# Antibody Fv designs against endoribonuclease GhoS

Target, endoribonuclease GhoS: MSQSATTCFVVTFRYQEEGLADLAKLTGQLTLQGFVTSVADENGVPHELGSNSFALITPLDQEDVRQLAQKLGQVALGKAPEADIVTYEDYVKRLHTDT

Starting Fv, with heavy (HC) and light (LC) chains each numbered sequentially: VH: QVQLQESGPGLVKPSETLSLTCSISGVSISGSFGSWIRQSPGKGLEWIGYILHKTFTNYNPSLKSRLTISVDTSKNQFSLKITSVTAADTAVYYCASDNDEELSIFAYWGQGTPVTVSS VL: EIVLTQSPATLSVSPGGRASLSCRASQSVNNLFSWYQQKPGQAPRLVIYGVSNRATDISPRFSGSRSGTDFNLTISRMQSGDFAVYFCQQQSSDSATFGQGTKLEIK

Here is the predicted structure of the unmutated complex.
Amino acid sequence: MSQSATTCFVVTFRYQEEGLADLAKLTGQLTLQGFVTSVADENGVPHELGSNSFALITPLDQEDVRQLAQKLGQVALGKAPEADIVTYEDYVKRLHTDT
Amino acid sequence: QVQLQESGPGLVKPSETLSLTCSISGVSISGSFGSWIRQSPGKGLEWIGYILHKTFTNYNPSLKSRLTISVDTSKNQFSLKITSVTAADTAVYYCASDNDEELSIFAYWGQGTPVTVSS
Amino acid sequence: EIVLTQSPATLSVSPGGRASLSCRASQSVNNLFSWYQQKPGQAPRLVIYGVSNRATDISPRFSGSRSGTDFNLTISRMQSGDFAVYFCQQQSSDSATFGQGTKLEIK
């Protein structure tokens, strides 16, 4: 694969939560594989993502990241979550709009 | 039709490196788990580790310090290396992959390749 | 470490009979739990995934269930192709482990 620009994607999981252990399992599995729970802005200030949201900086395309995150979530949770994905830029736009 | 085939030397000397390759057809390794499992005489099945999309790995803790699993997407292959082998590493080695429709990372298996560690 | 203990080690069943194979987990596990069939000289074959779902092309004579940490595989109306070794398997976020196997043989 030739070198290509990276993109920061935010994946958000939706599933039937059966307690706090589910989020801990998901967080453990995703962070083990390089996803993060906060993203630094242009000034180096970290911003926490919402619950069940994880970011990855990657040269992969958006659908590949969604599929990989969904497979990792299945392993962590033992059930099939939904995984929605946006770019970090779009994620930040949502936050400003919803507030 | 998904098919997996292990390849590599069947005899490895103690203290050397065991190196195996799994070739996949019918599906791309890029979107699949690539797993290694071994079966030793009398001990049943032991999970070695998996790789997902080149960078997402998970290894059996008892073997982790000696393991590398890697992917060559251009050849649709993934590989296993175990360093510093001993007689305890003698086993039949299987590669396996997942099926998106089934919640098992070991849905498809290769036929297995025997590896003996002996002087 | 999660240990899966299968019983019995060997089970003898007449053709047409019913087999019930047990697998006990040493601690609570999620629903990523599978059963595999292995015939001599062959690789394991996925039979049941997700505790109770049959894999592709597996006869409805096979069924899986759980009660707490106890898991069961049941095979009804045993046919010649069903006599094999069966392994249970669990998959957590940081490990996968297999039971030691139950040999299902003709009575």

All structures and binding effects described here are computed predictions, not measurements.

## HC D98T

HC D98T is predicted to send binding sharply downward. HC D98, in CDR-H3, forms a salt bridge with target K71, and the threonine mutant cannot be placed reliably on the target. Losing a negative charge beside the lysine is the likely cause. The starting design remains the running best.

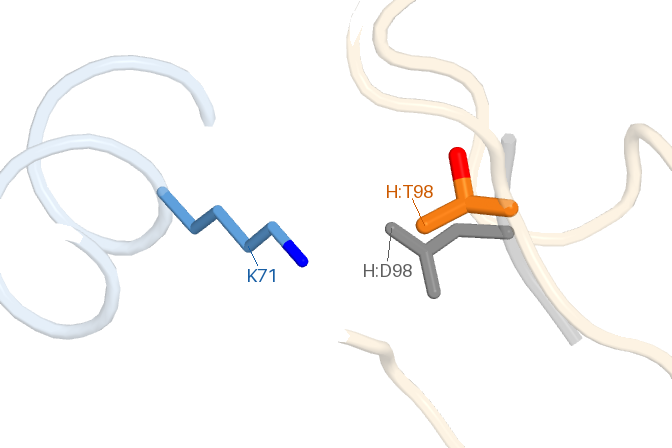
HC D98T beside target K71, with the old side chain gray, the new one orange and the target blue. Each close-up shows one of several predicted models, with close polar atoms joined by dashes; the text follows the consensus of the predictions, so the two can differ.

## LC L32A

The LC L32A change helps predicted binding. The CDR-L1 leucine rests against target V75 and G78, whereas alanine only grazes G78. Nearby, LC N30 gains a hydrogen bond to the backbone of target A76 and contact with L77, suggesting that a smaller side chain lets the loop settle closer. This mutant becomes the running best.

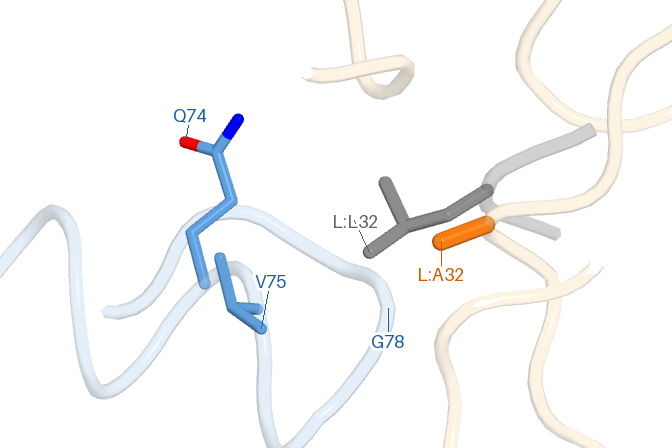
LC L32A with target Q74, V75 and G78.

## HC F33Y

With HC F33Y, modelled binding deteriorates badly. The CDR-H1 ring still lies against target K71 and V75 and adds a hydrogen bond to the K71 backbone, while HC F56 loses target F35, L56 and L72. The hydroxyl may be awkward to accommodate, though the contacts do not settle the cause. Phenylalanine stays.

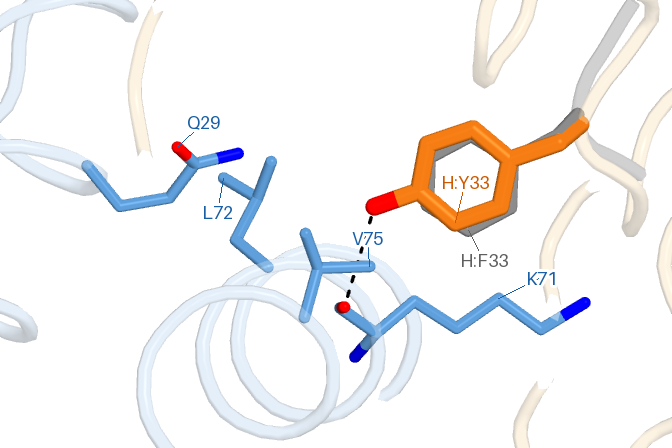
HC F33Y with target Q29, K71, L72 and V75.

## HC F33P, HC L52N and LC S92P

Introducing HC F33P, HC L52N and LC S92P greatly lowers predicted affinity. No dependable pose emerges. Before the edits, HC F33 covers target K71 and V75, HC L52 in CDR-H2 meets L68, K71 and L72, and LC S92 in CDR-L3 brushes V75. Lost hydrophobic surface or proline's backbone constraints could be responsible, and all three edits are dropped.

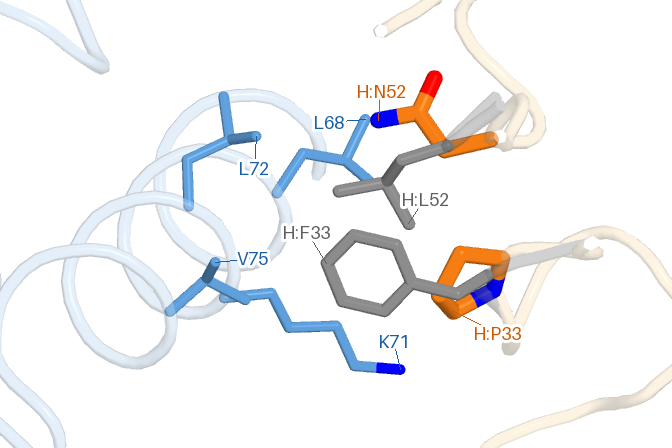
HC L52N and HC F33P, laid onto the earlier pose, with target L68, K71, L72 and V75.

## LC S93A

Relative to the running best, LC S93A is expected to bind about the same. The serine has no lasting target contact in this design, and alanine leans against target Q29. The hydroxyl seems dispensable, but the edit is not adopted.

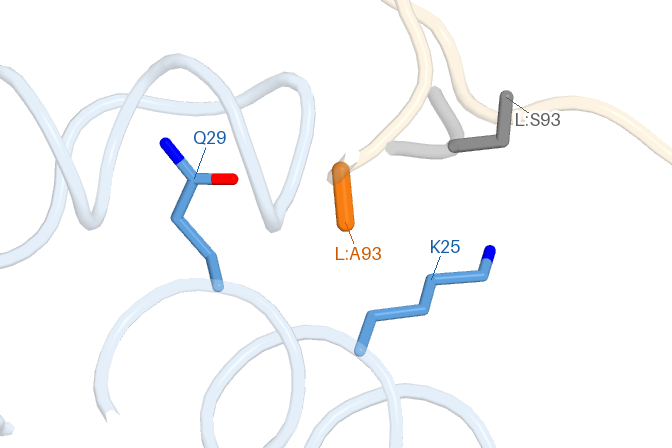
LC S93A with target K25 and Q29.

## HC D98E

Predicted binding after HC D98E is on par with that of the running best. Glutamate keeps the salt bridge to target K71 and also lies along the lysine. Taken with the threonine mutant, this suggests that charge matters more here than side-chain length. Aspartate is retained.

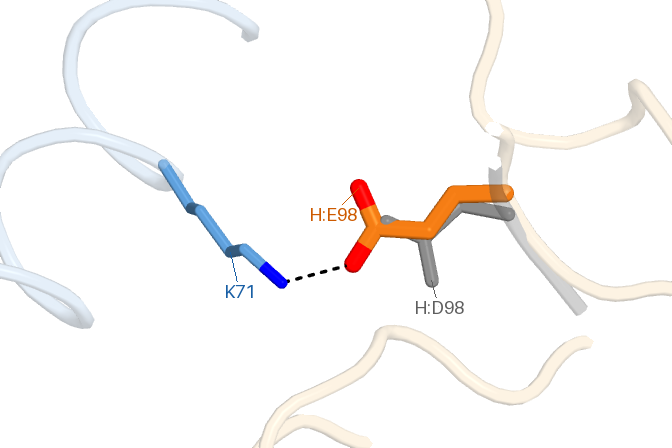
HC D98E with target K71.

## HC E102D

HC E102D moves computed binding neither up nor down appreciably. The CDR-H3 glutamate just reaches target Q74, the shorter aspartate makes no consistent contact, and LC N30 loses a hydrogen bond to the target V75 backbone. The position appears peripheral, and the running best stands.

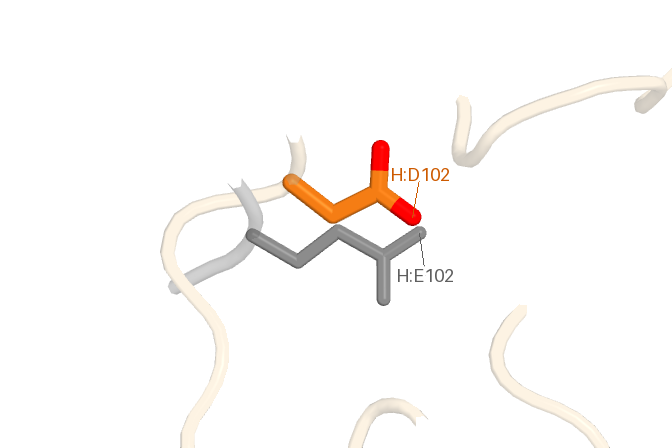
HC E102D, with no target residue near enough to draw.

## HC E101D, LC Q91M and LC S92G

Together, HC E101D, LC Q91M and LC S92G help predicted binding. HC 101 has no stable contact with either side chain. LC Q91 and S92 only skim target V75, but the new methionine sits against it, and the backbones of LC M91 and G92 hydrogen-bond to target K25 and Q29, respectively.

HC F33 also gains target L72, HC H53 gains D64, and HC F56 trades F35, L56 and L72 for L60. A better-seated CDR-L3 is a plausible explanation, although no edit is tested alone. All three enter the running best.

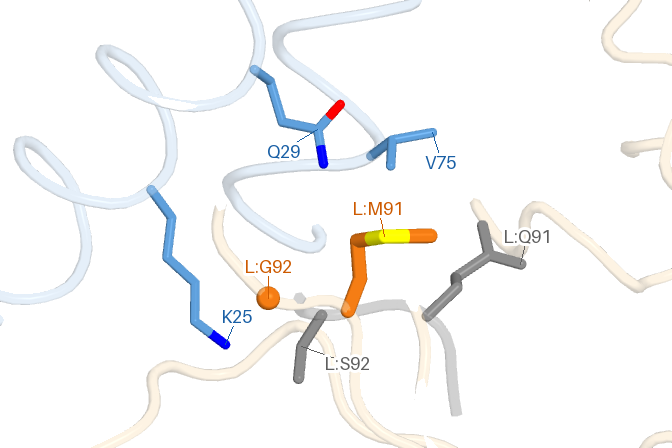
LC Q91M and LC S92G with target K25, Q29 and V75.

## HC F56L, HC T57S and LC G50Y

With HC F56L, HC T57S and LC G50Y, modelled binding falls steeply. In CDR-H2, HC F56 spans target Q33, L60 and L68, while leucine only grazes Q33. HC 57 loses its backbone hydrogen bond to that glutamine, and LC 50, in CDR-L2, loses a faint contact with target G78. The pose shifts, costing contacts in both chains and making blame hard to assign. None is kept.

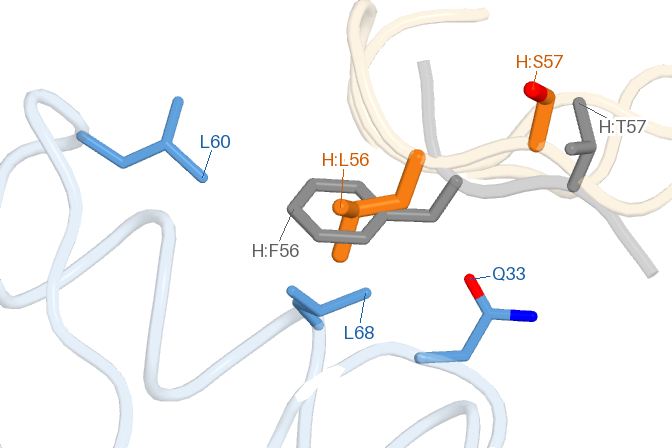
HC F56L and HC T57S with target Q33, L60 and L68.

## LC S93A with LC M91 and G92 present

Introducing LC S93A into the current binder leaves its predicted affinity about the same. Serine and alanine both hydrogen-bond to target Q29 through their backbone, which probably explains the indifference. Serine stays.

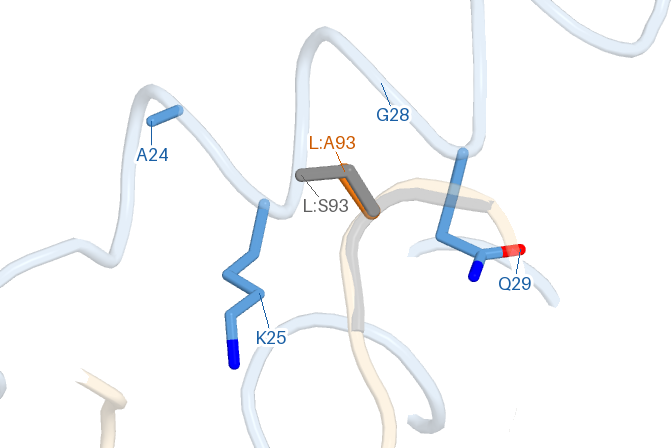
LC S93A with target A24, K25, G28 and Q29.

## LC N30P

Relative to the running best, LC N30P is expected to bind far worse. The asparagine touches target A21 and hydrogen-bonds to D22, K25 and the A76 backbone. Proline, which has no polar side chain or backbone NH, merely rests against K25, and LC Q90 and M91 also lose their bonds to that lysine. The asparagine appears to organize this polar network and is retained.

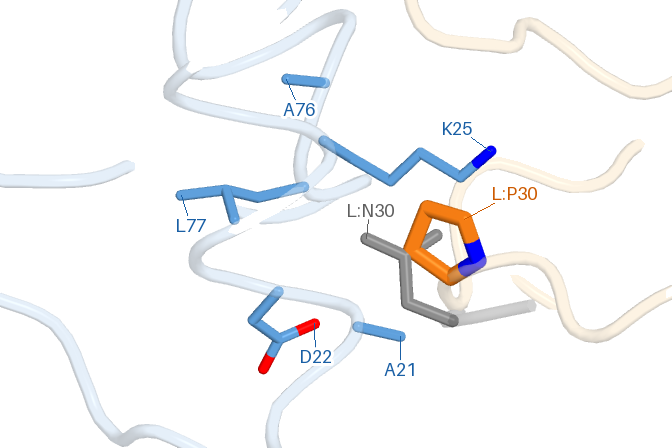
LC N30P with target A21, D22, K25, A76 and L77.

## HC F56V, LC S28D and LC N30A

Predicted binding after HC F56V, LC S28D and LC N30A is worse than that of the running best. HC V56 keeps target Q33 and L68 but misses L60. LC D28 sits more firmly against target A21 than serine does, while LC A30 touches A21 without any of the asparagine's hydrogen bonds. Those missing bonds fit the proline result, but the smaller HC side chain may also contribute. The set is discarded.

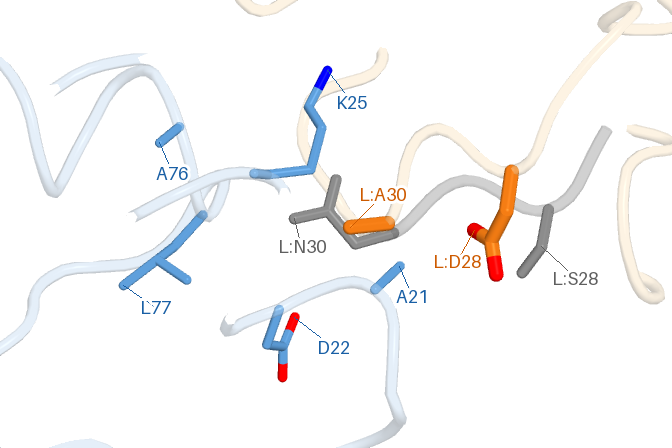
LC N30A and LC S28D with target A21, D22, K25, A76 and L77.

## LC V29Q

LC V29Q moves predicted binding upward. The CDR-L1 valine only brushes target A21 and K25, whereas glutamine hydrogen-bonds to K25. Giving the lysine another acceptor apparently outweighs HC F33 losing target L72. This mutant becomes the running best.

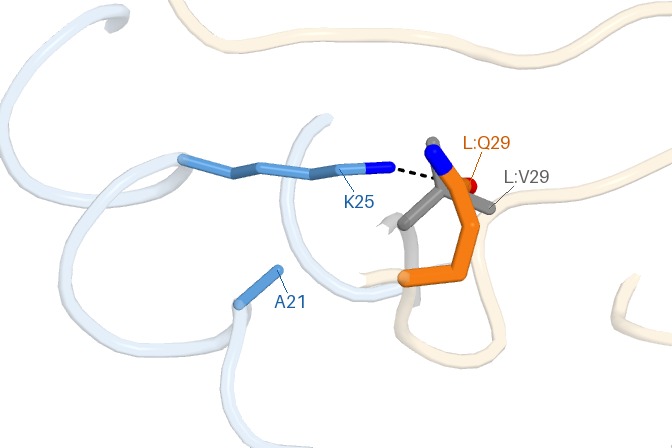
LC V29Q with target A21 and K25.

## LC S93M

The LC S93M change is neutral for modelled binding. Methionine keeps the backbone hydrogen bond with target Q29 and adds contact with A24, K25 and G28. The extra contact brings no evident benefit, again suggesting that the backbone does the work here. The edit is not carried forward.

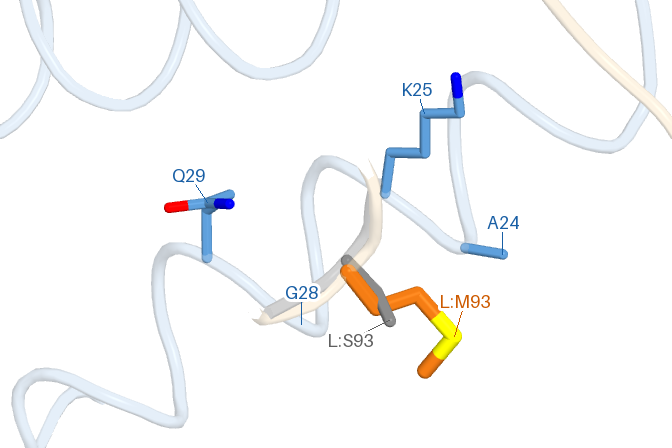
LC S93M with target A24, K25, G28 and Q29.

## LC Q29V, LC A32V and LC M91T

With LC Q29V, A32V and M91T, predicted binding deteriorates greatly. LC 29 and 91 both lose their hydrogen bonds to target K25, and threonine hardly reaches target V75. LC V32 presses against target V75 and G78, where alanine makes only light contact, much as the original leucine does. Earlier comparisons implicate the valine at LC 29, but each edit's share is unknown. The running best is unchanged.

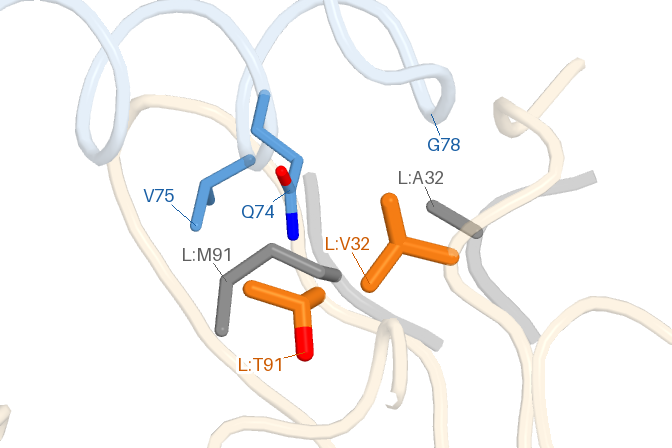
LC A32V and LC M91T with target Q74, V75 and G78, the old binder laid onto the new pose.

## HC G31E, LC N31Y and LC G92S

Introducing HC G31E, LC N31Y and LC G92S lowers computed affinity markedly. HC 31 keeps its backbone hydrogen bond to target K71. LC 31 exchanges a hydrogen bond to target E18 for a glancing contact with K25, and LC 92 loses its backbone bond to target Q29. LC Q29 also lets go of target K25. The losses point toward the light chain without isolating an edit, and all three are dropped.

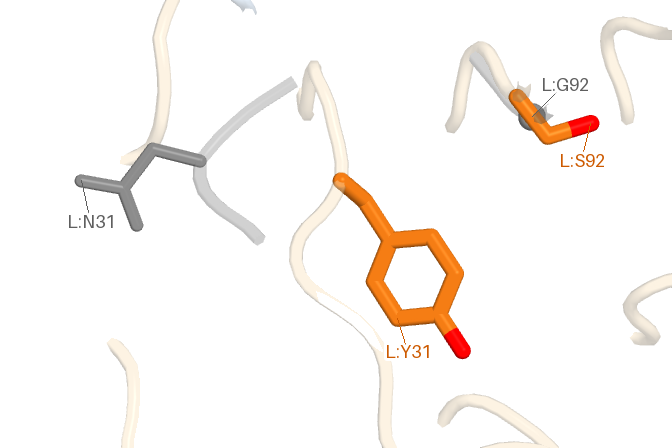
LC N31Y and LC G92S, the old binder laid onto the new pose, with no target residue near enough to draw.

## What the predictions favor

The best design carries HC E101D and LC V29Q, L32A, Q91M and S92G. It has a confidently modelled interface and is predicted to bind far better than the start.

Final Fv: VH: QVQLQESGPGLVKPSETLSLTCSISGVSISGSFGSWIRQSPGKGLEWIGYILHKTFTNYNPSLKSRLTISVDTSKNQFSLKITSVTAADTAVYYCASDNDDELSIFAYWGQGTPVTVSS VL: EIVLTQSPATLSVSPGGRASLSCRASQSQNNAFSWYQQKPGQAPRLVIYGVSNRATDISPRFSGSRSGTDFNLTISRMQSGDFAVYFCQQMGSDSATFGQGTKLEIK

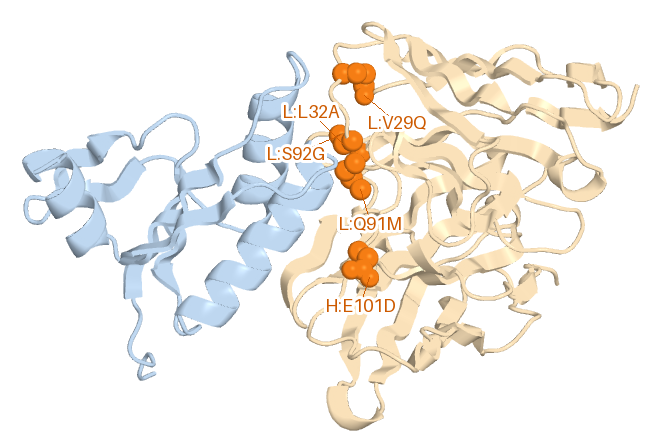
The final complex, with the target pale blue, the binder pale orange and the changed side chains as orange spheres.

On the heavy chain, the predictions favor acidic partners for target K71: aspartate or glutamate at HC 98, alongside HC D100. Hydrophobic HC F33, L52 and F56 cover the patch around target L60, L68, L72 and V75. Tyrosine at HC 33 fares poorly, as do combinations that shrink these side chains.

On the light chain, they favor glutamine at LC 29 and asparagine at LC 30 as hydrogen-bond partners for target K25, with a small alanine at LC 32. LC N31 bonds to target E18. LC M91 and G92, supported only as part of a group, offer backbone bonds to target K25 and Q29, while LC 93 accepts serine, alanine or methionine.

The changes to avoid are removing the charge at HC 98, placing proline at LC 30, restoring bulk at LC 32 and giving up the hydrogen bonds around target K25.